# Swapping side chains on a minibinder for a bacterial oxidase-family protein

The starting design is a helical minibinder of 91 residues that lays its second and third helices against the target, a bacterial pyridoxamine 5'-phosphate oxidase N-terminal domain-containing protein.

Target sequence: MGLRLSPDEAWHALETAHTGILTTLTADGRPITLPVWYIVADRTIGLQTPPGAKKLARVRRDPRASFLIESGELWAELRAVHLSGTVTEVTDPAEADRIAAAFEQKYAAFRTPAADLPPATRNHYATMAYLRFVPEDRMLTWDNRRITGPR

Starting binder: SSRLLAMFNANSGGDMDDDDLEFLVNEALFRARKKGFKKEAKELLKAYDDYLRAKAKAKKAGKKTTKEAKERRKALMQKLKELLQKLADSN

Computed backbone of the complex, before any changes:
């Protein structure tokens, strides 16, 4: 048994995590690292963002990105999956609809029901852009529970 | 959780756009309702709606922002910080 996650284990972790951490680049190459809601489809990461978001502008300029999930409070519990890849805007309406449906399935319980939303907030959600992070084959993973040591 | 508060603190100084703010508002509202902090959730949602309404008003006036929108954003940021701190303390 290796100390690293297999690809199947890594994608299972990605499918079950609540949020991920997306890193994108400014015009001068500085990393901007922020947590995001996301979904997994076909071993890619789907993202939903308003059309005016800074992260959308950043990936339109330079599509290079990284994506991280991590968990664990204690060193012996640390687990992570790190992907390098590119982010592009989804222009196919059928693909956008699939990502939107997956977002609803994963995150609807974390949103205020529409009936409870004030009018300005309800109108805010009328239009979204969708992004797809396509990872390179190489992953960086670790699972410290496989190492086992005193604390 | 303390991770949401850490993100807020790290980003409140400049690079948080409205999409990042929306993420934090949604996560804070959900967690507040789960913990029974219903008053705080209502206050945060109202502050968020006040901001979005002020922003829409600025857009109709052909402006990127207004004094009102900036004040509402500041009030929203303060309510969000208070709730995230309460959530972190209750964890």
């Amino acid at each position: 048994m290796g100390l690293r996650l297999s690809p199947d284990e890594a994608w299972h972790a990605l499918e079950t995590a609540h949020t991920g951490i997306l890193t994108t680049l400014t015009a001068d190459g500085r990393p901007i690292t922020l947590p995001v809601w996301y979904i997994v489809a076909d071993r890619t990461i789907g993202l939903q963002t308003p059309p005016g978001a800074k992260k959308l502008a950043r990936v339109r300029r330079d599509p290079r990105a990284s994506f991280l999930i991590e968990s664990g409070e204690l060193w012996a519990e640390l687990r992570a999956v790190h992907l390098s890849g590119t982010v592009t805007e989804v222009t196919d309406p059928a693909e956008a609809d699939r990502i939107a449906a997956a977002f609803e399935q994963k995150y609807a319980a974390f949103r205020t029901p529409a009936a409870d939303l004030p009018p300005a907030t309800r109108n805010h959600y009328a239009t979204m852009a969708y992004l797809r992070f396509v990872p390179e084959d190489r992953m960086l993973t670790w699972d410290n529970r496989r190492i086992t040591g005193p604390r | 959780s303390s991770r949401l508060l850490a993100m807020f603190n790290a980003n409140s100084g400049g690079d948080m756009d409205d999409d990042d703010l929306e993420f934090l508002v949604n996560e804070a509202l959900f967690r507040a309702r789960k913990k029974g902090f219903k008053k705080e959730a209502k206050e945060l949602l109202k502050a968020y709606d006040d901001y979005l309404r002020a922003k829409a008003k600025a857009k109709k006036a052909g402006k990127k922002t207004t004094k009102e929108a900036k004040e509402r954003r500041k009030a929203l940021m303060q309510k969000l910080k208070e709730l995230l701190q309460k959530l972190a303390d209750s964890n």

On the binder's helix 2, F23 rests on the target's T19, P35, V36 and W37, while D19 and D20 form salt bridges with target K55. Helix 3 covers the target from P118 to H124. Every structure and binding outcome here is computed, not measured.

Each candidate alters the parent, the best design so far, and its swaps are kept only if it becomes the new parent. Swapped residues always belong to the binder.

## D17→E and L52→V

Problem: What happens with a longer acid in the loop and a smaller side chain on helix 3?

Solution: Predicted binding is about the same. E17 trades a hydrogen bond to the target's K54 backbone for a salt bridge with R58. V52 still touches target A120 and H124 but falls short of T121.

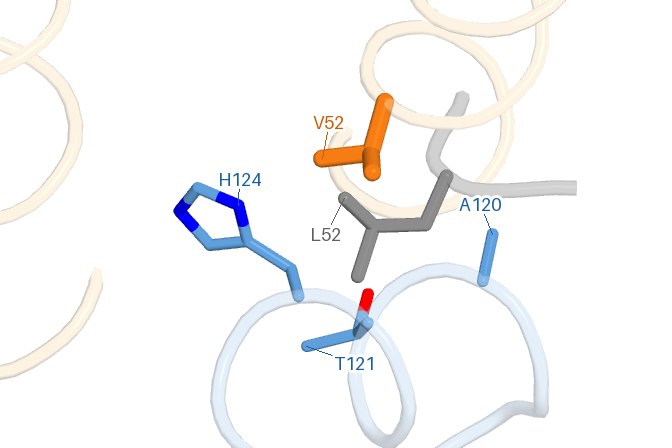
L52→V, with the old side chain gray, the new one orange, and target A120, T121 and H124 blue. In every panel, a dashed line is a polar contact in that particular model; the text follows the consensus of the predictions, so the two can differ.

## F23→W and Y48→T

Problem: What if helix 2 gets a larger ring while helix 3 loses one?

Solution: The candidate is predicted to bind much like the parent. W23 covers the same target patch as F23, suggesting room for a larger aromatic. T48 only grazes target T121, though new contacts from binder R33 and L45 may compensate.

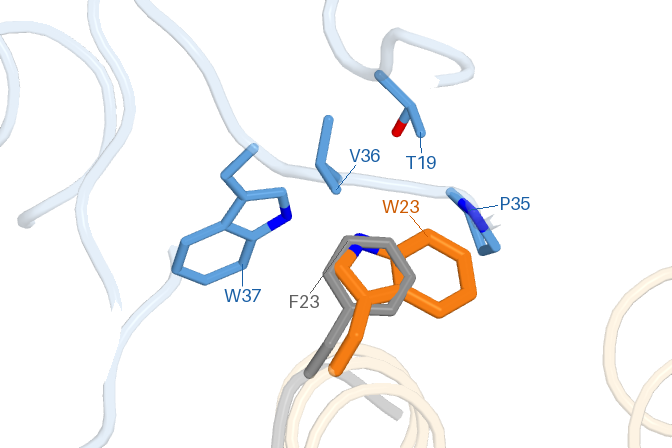
F23→W beside target T19, P35, V36 and W37.

## F30→L and L52→V

Problem: Does trimming two hydrophobic side chains matter?

Solution: Expected binding hardly moves. L30 gives up most of the packing on target A109 and F110, and V52 retains only A120. New contacts from binder M7, N11 and G14 may offset those losses.

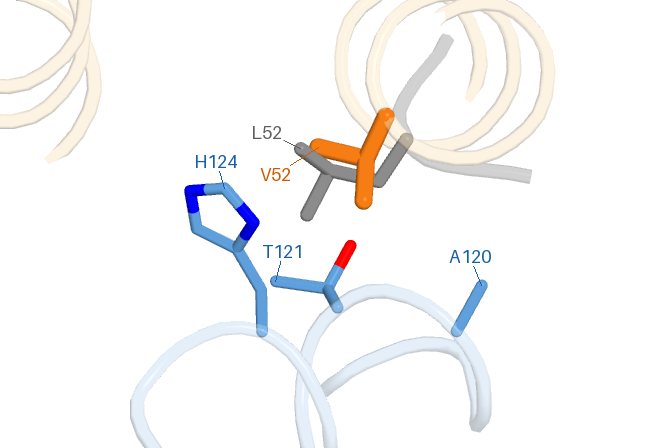
L52→V near target A120, T121 and H124.

## E27→W and L29→I

Problem: How does helix 2 fare with tryptophan for an acid and isoleucine for leucine?

Solution: Predicted binding stays level. W27 loses the glutamate's hydrogen bonds to target H18 and W37, and position 29 still only brushes target T112. The contacts do not explain why the loss costs so little.

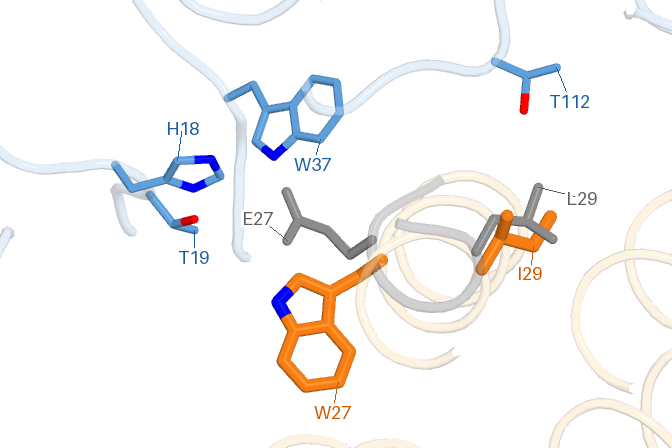
E27→W and L29→I with target H18, T19, W37 and T112.

## E27→Q

Problem: What does a neutral amide do in place of this acid?

Solution: It makes no clear difference to modelled binding. Q27 drops the hydrogen bonds and merely skims target W37, so the charge appears dispensable in this parent.

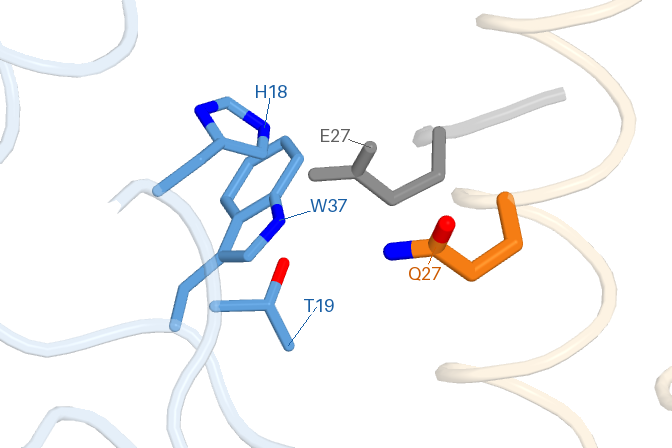
E27→Q beside target H18, T19 and W37.

## D17→I, F30→K and L45→D

Problem: What follows when the loop loses a charge and two hydrophobic positions gain one?

Solution: The candidate is predicted to bind far more weakly, and no reliable bound arrangement emerges. In the parent, D17 meets target K54, F30 lies on A109 and F110, and L45 on P118. Burying charges against those nonpolar patches is plausibly costly, but no swap can be blamed individually.

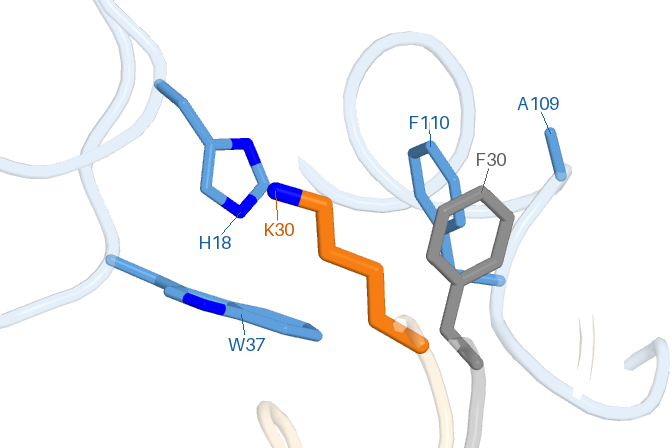
F30→K with target H18, W37, A109 and F110.

## A32→G, Y48→W and R53→E

Problem: How do a glycine, a larger ring and a charge reversal act together?

Solution: This candidate is predicted to bind far more tightly and becomes the parent. The contacts change too little to explain it: position 32 makes no lasting contact, W48 sits on target T121 as the tyrosine does, and position 53 stays at the fringe of target A120. The broad indole may bury more surface, but the credit belongs to the set.

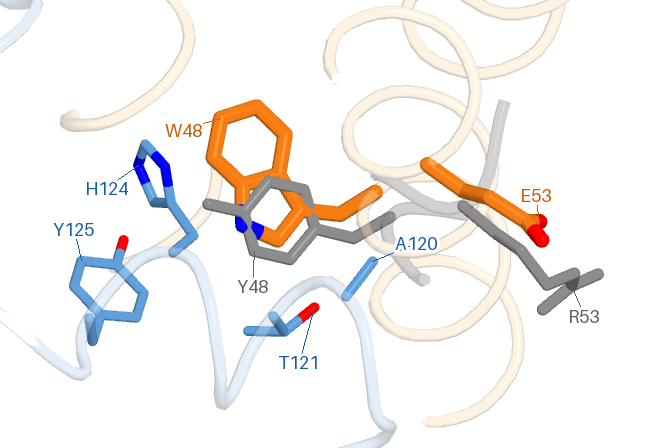
Y48→W and R53→E near target A120, T121, H124 and Y125.

## D19→Q and L45→V

Problem: What comes of neutralizing an acid on helix 2 and shortening a leucine on helix 3?

Solution: Much weaker binding is predicted. D19 pairs with target K55 and hydrogen-bonds to the K54 and K55 backbone. Q19 keeps a hydrogen bond to K55 but cannot form the salt bridge, and the binder shifts. Since V45 still meets target P118, the lost charge is the likelier cause.

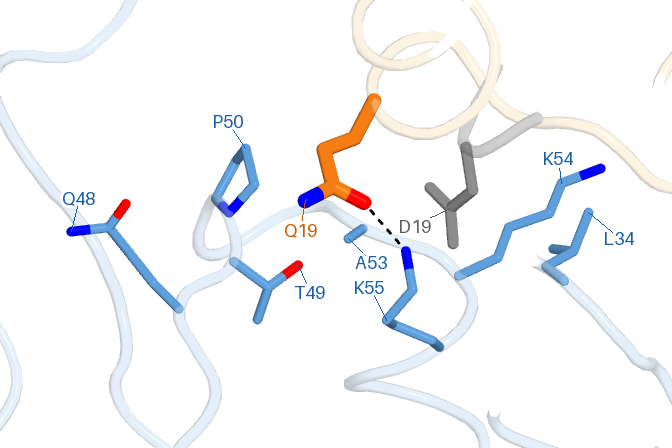
D19→Q among target residues including T49, P50, K54 and K55.

## D15→E

Problem: Does lengthening this loop acid change anything?

Solution: Predicted binding is essentially unchanged. Neither side chain makes lasting contact with the target, and the charge is the same.

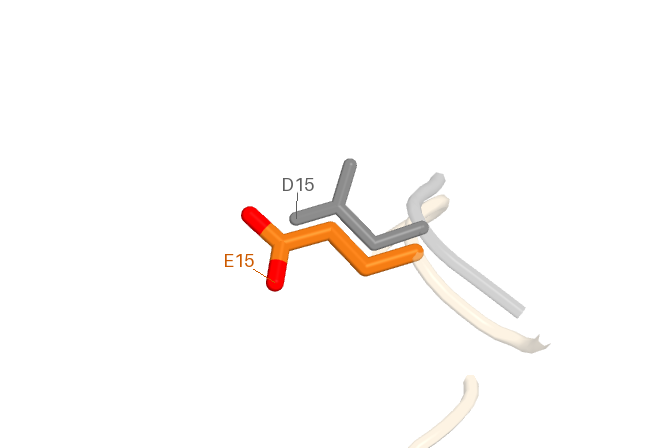
D15→E, with no target residue near enough to draw.

## L45→Q

Problem: How does a polar amide compare with leucine on helix 3?

Solution: The glutamine version is predicted to bind more tightly and is the new parent. Q45 leaves target P118 and lightly touches T112 and L117. The benefit may be indirect: binder F30 gains packing on target W37 and Y107, and E22 on H124, although binder E22 and N26 lose hydrogen bonds to target Y125.

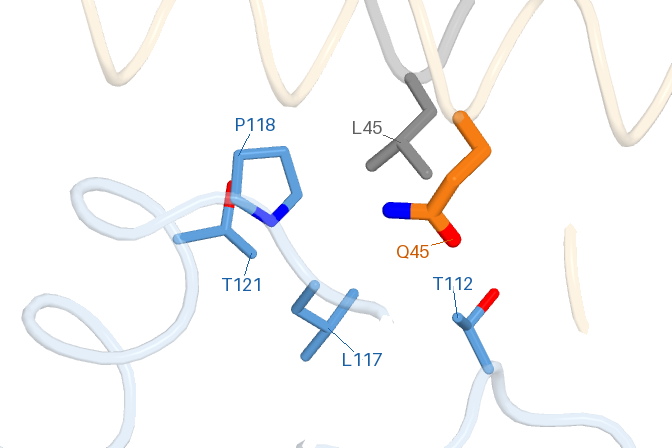
L45→Q with target T112, L117, P118 and T121.

## D17→W and N26→F

Problem: What if two small polar residues become aromatic?

Solution: The result is predicted to bind far more weakly. W17 adds target I32 to its contact with K54, and F26 adds target Y125 to W37. That extra packing does not account for the drop.

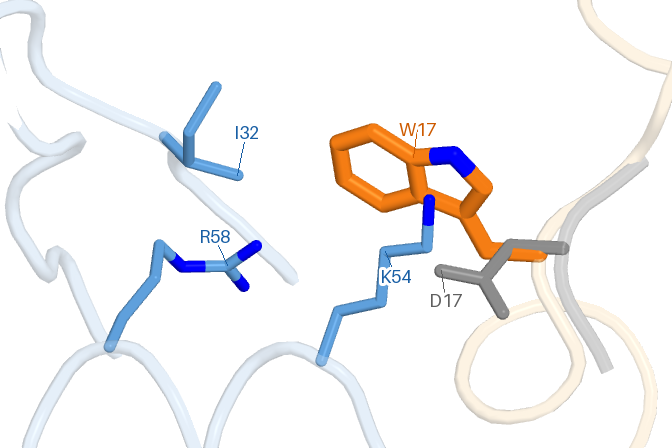
D17→W beside target I32, K54 and R58.

## F23→I

Problem: How does a branched side chain compare with the ring at the center of the interface?

Solution: Predicted binding weakens sharply. I23 keeps target P35, V36 and W37 but loses T19, and the binder moves. With tryptophan tolerated earlier, this suggests the patch needs a broad, flat ring to span it.

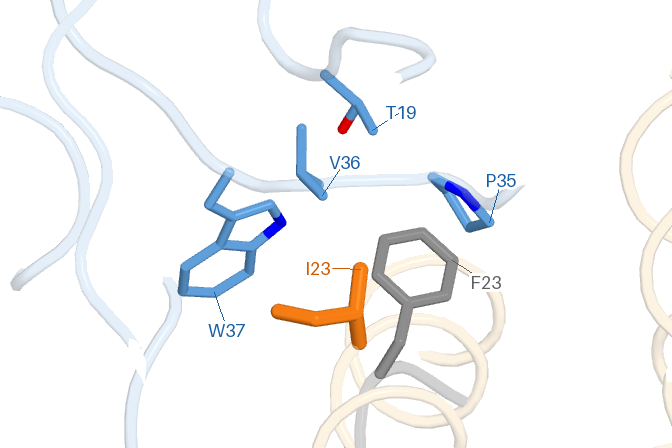
F23→I against target T19, P35, V36 and W37.

## F23→W, D49→W and L52→T

Problem: What happens when tryptophan at 23 comes with two swaps on helix 3?

Solution: Binding is expected to be far weaker, and the binder cannot be placed with confidence. In the parent, D49 hydrogen-bonds to target T121, and L52 leans on T121 and H124. W23 is tolerated in an earlier background, so suspicion falls on the helix 3 pair.

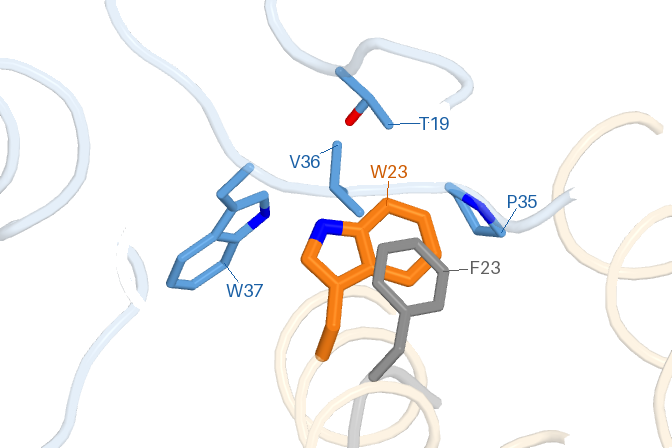
F23→W with target T19, P35, V36 and W37.

## D20→E, E22→R and A56→I

Problem: What do three longer side chains do, one with its charge reversed?

Solution: The candidate is predicted to bind much more weakly. E20 and I56 settle more fully on target L34 and A120, respectively, while R22 leaves target H124 for Q48, P50 and M128. Binder W48 also loses a hydrogen bond to target Y125, so a loosened hold on that target helix may be responsible.

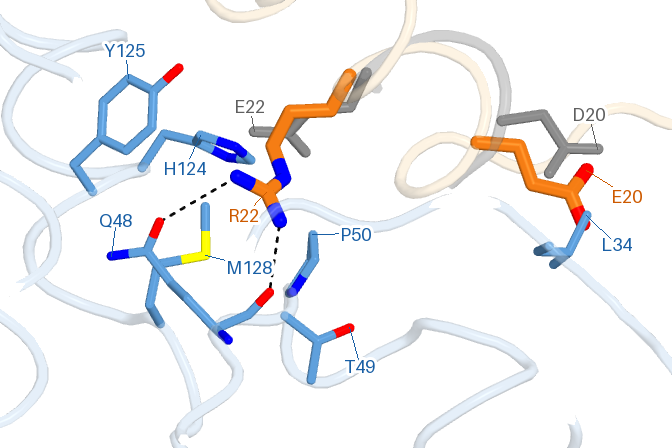
E22→R and D20→E among target residues including L34, Q48, P50, H124 and M128.

## D20→M and N26→H

Problem: How do methionine and histidine fare on helix 2?

Solution: Tighter binding is predicted, and both swaps pass into the parent. Where D20 only grazes target L34, M20 lies against L34 and P35, a nonpolar surface suited to its flexible chain. H26 keeps target W37 and adds packing and a hydrogen bond to Y125, a bond that phenylalanine cannot offer. Either swap or both may drive the gain.

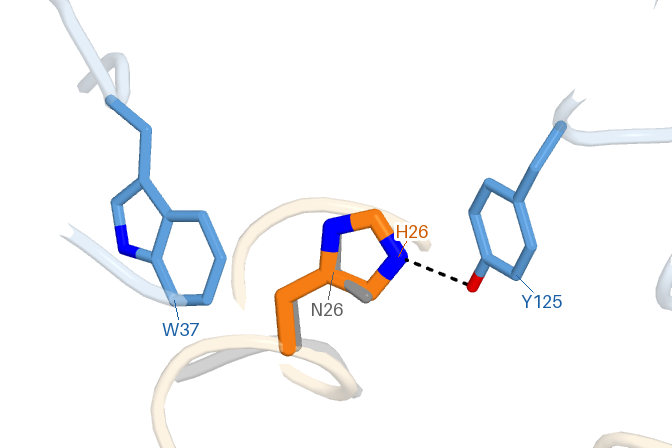
N26→H beside target W37 and Y125.

## F23→L, K34→L and D49→T

Problem: What is the effect of two leucines on helix 2 and a threonine on helix 3?

Solution: Modelled binding is far weaker. L23 loses target T19, L34 lets go of F110, and T49 loses the hydrogen bond to T121. The binder shifts, as with isoleucine at 23, though any of the swaps could contribute.

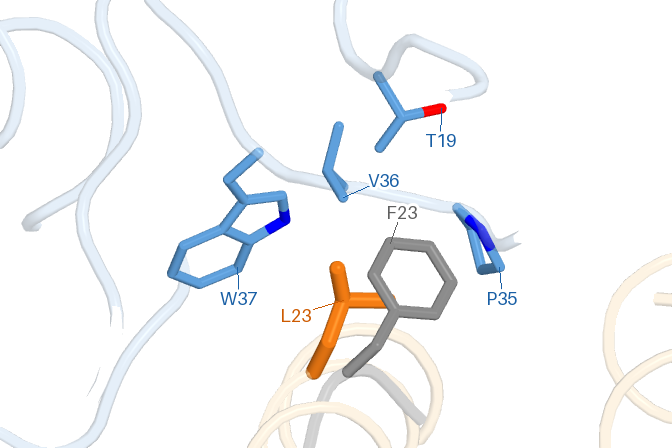
F23→L against target T19, P35, V36 and W37.

## E27→T

Problem: What does a short hydroxyl side chain do in place of glutamate?

Solution: This candidate is predicted to bind far more weakly. T27 keeps the hydrogen bond to target W37 but not H18. That alone is a poor explanation, since tryptophan and glutamine lose both without a clear penalty in the starting design. The present parent may depend more on E27, or threonine's branching near the backbone may strain the helix.

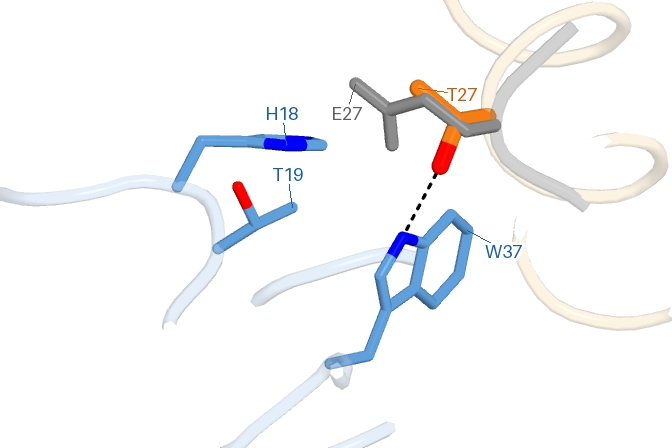
E27→T near target H18, T19 and W37.

## The resulting design

The best design carries D20→M, N26→H, A32→G, L45→Q, Y48→W and R53→E. It is predicted to bind far more tightly than the start, with a confidently modelled interface.

Final binder: SSRLLAMFNANSGGDMDDDMLEFLVHEALFRGRKKGFKKEAKELQKAWDDYLEAKAKAKKAGKKTTKEAKERRKALMQKLKELLQKLADSN

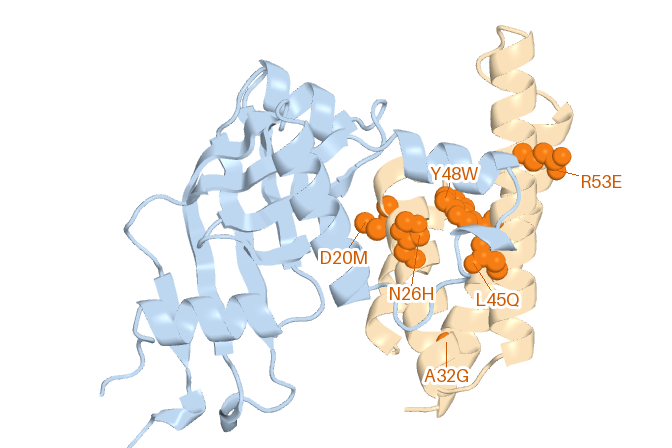
The whole complex, with the target pale blue, the binder pale orange, and side chains that differ from the start as orange spheres.

## What this target wants

On binder helix 2, the predictions favor an aromatic at 23 spanning target T19, P35, V36 and W37, and an acid at 19 facing target K55. They also favor methionine at 20 on target L34 and P35, paired with histidine at 26 against W37 and Y125. Glutamates at 22 and 27 supply hydrogen bonds, while binder F30 sits among the target's aromatic rings.

On helix 3, the favored design has glutamine at 45, tryptophan at 48 bonded to target Y125, aspartate at 49 bonded to T121, and a hydrophobic residue at 52. Binder G32 and E53 accompany W48, and their separate worth is unknown.

The predictions argue most directly against isoleucine at 23 and threonine at 27. Combined swaps also caution against leucine at 23, removing the acids at 19, 22 or 49, placing charges at 30 and 45, and putting bulky hydrophobic residues at 17.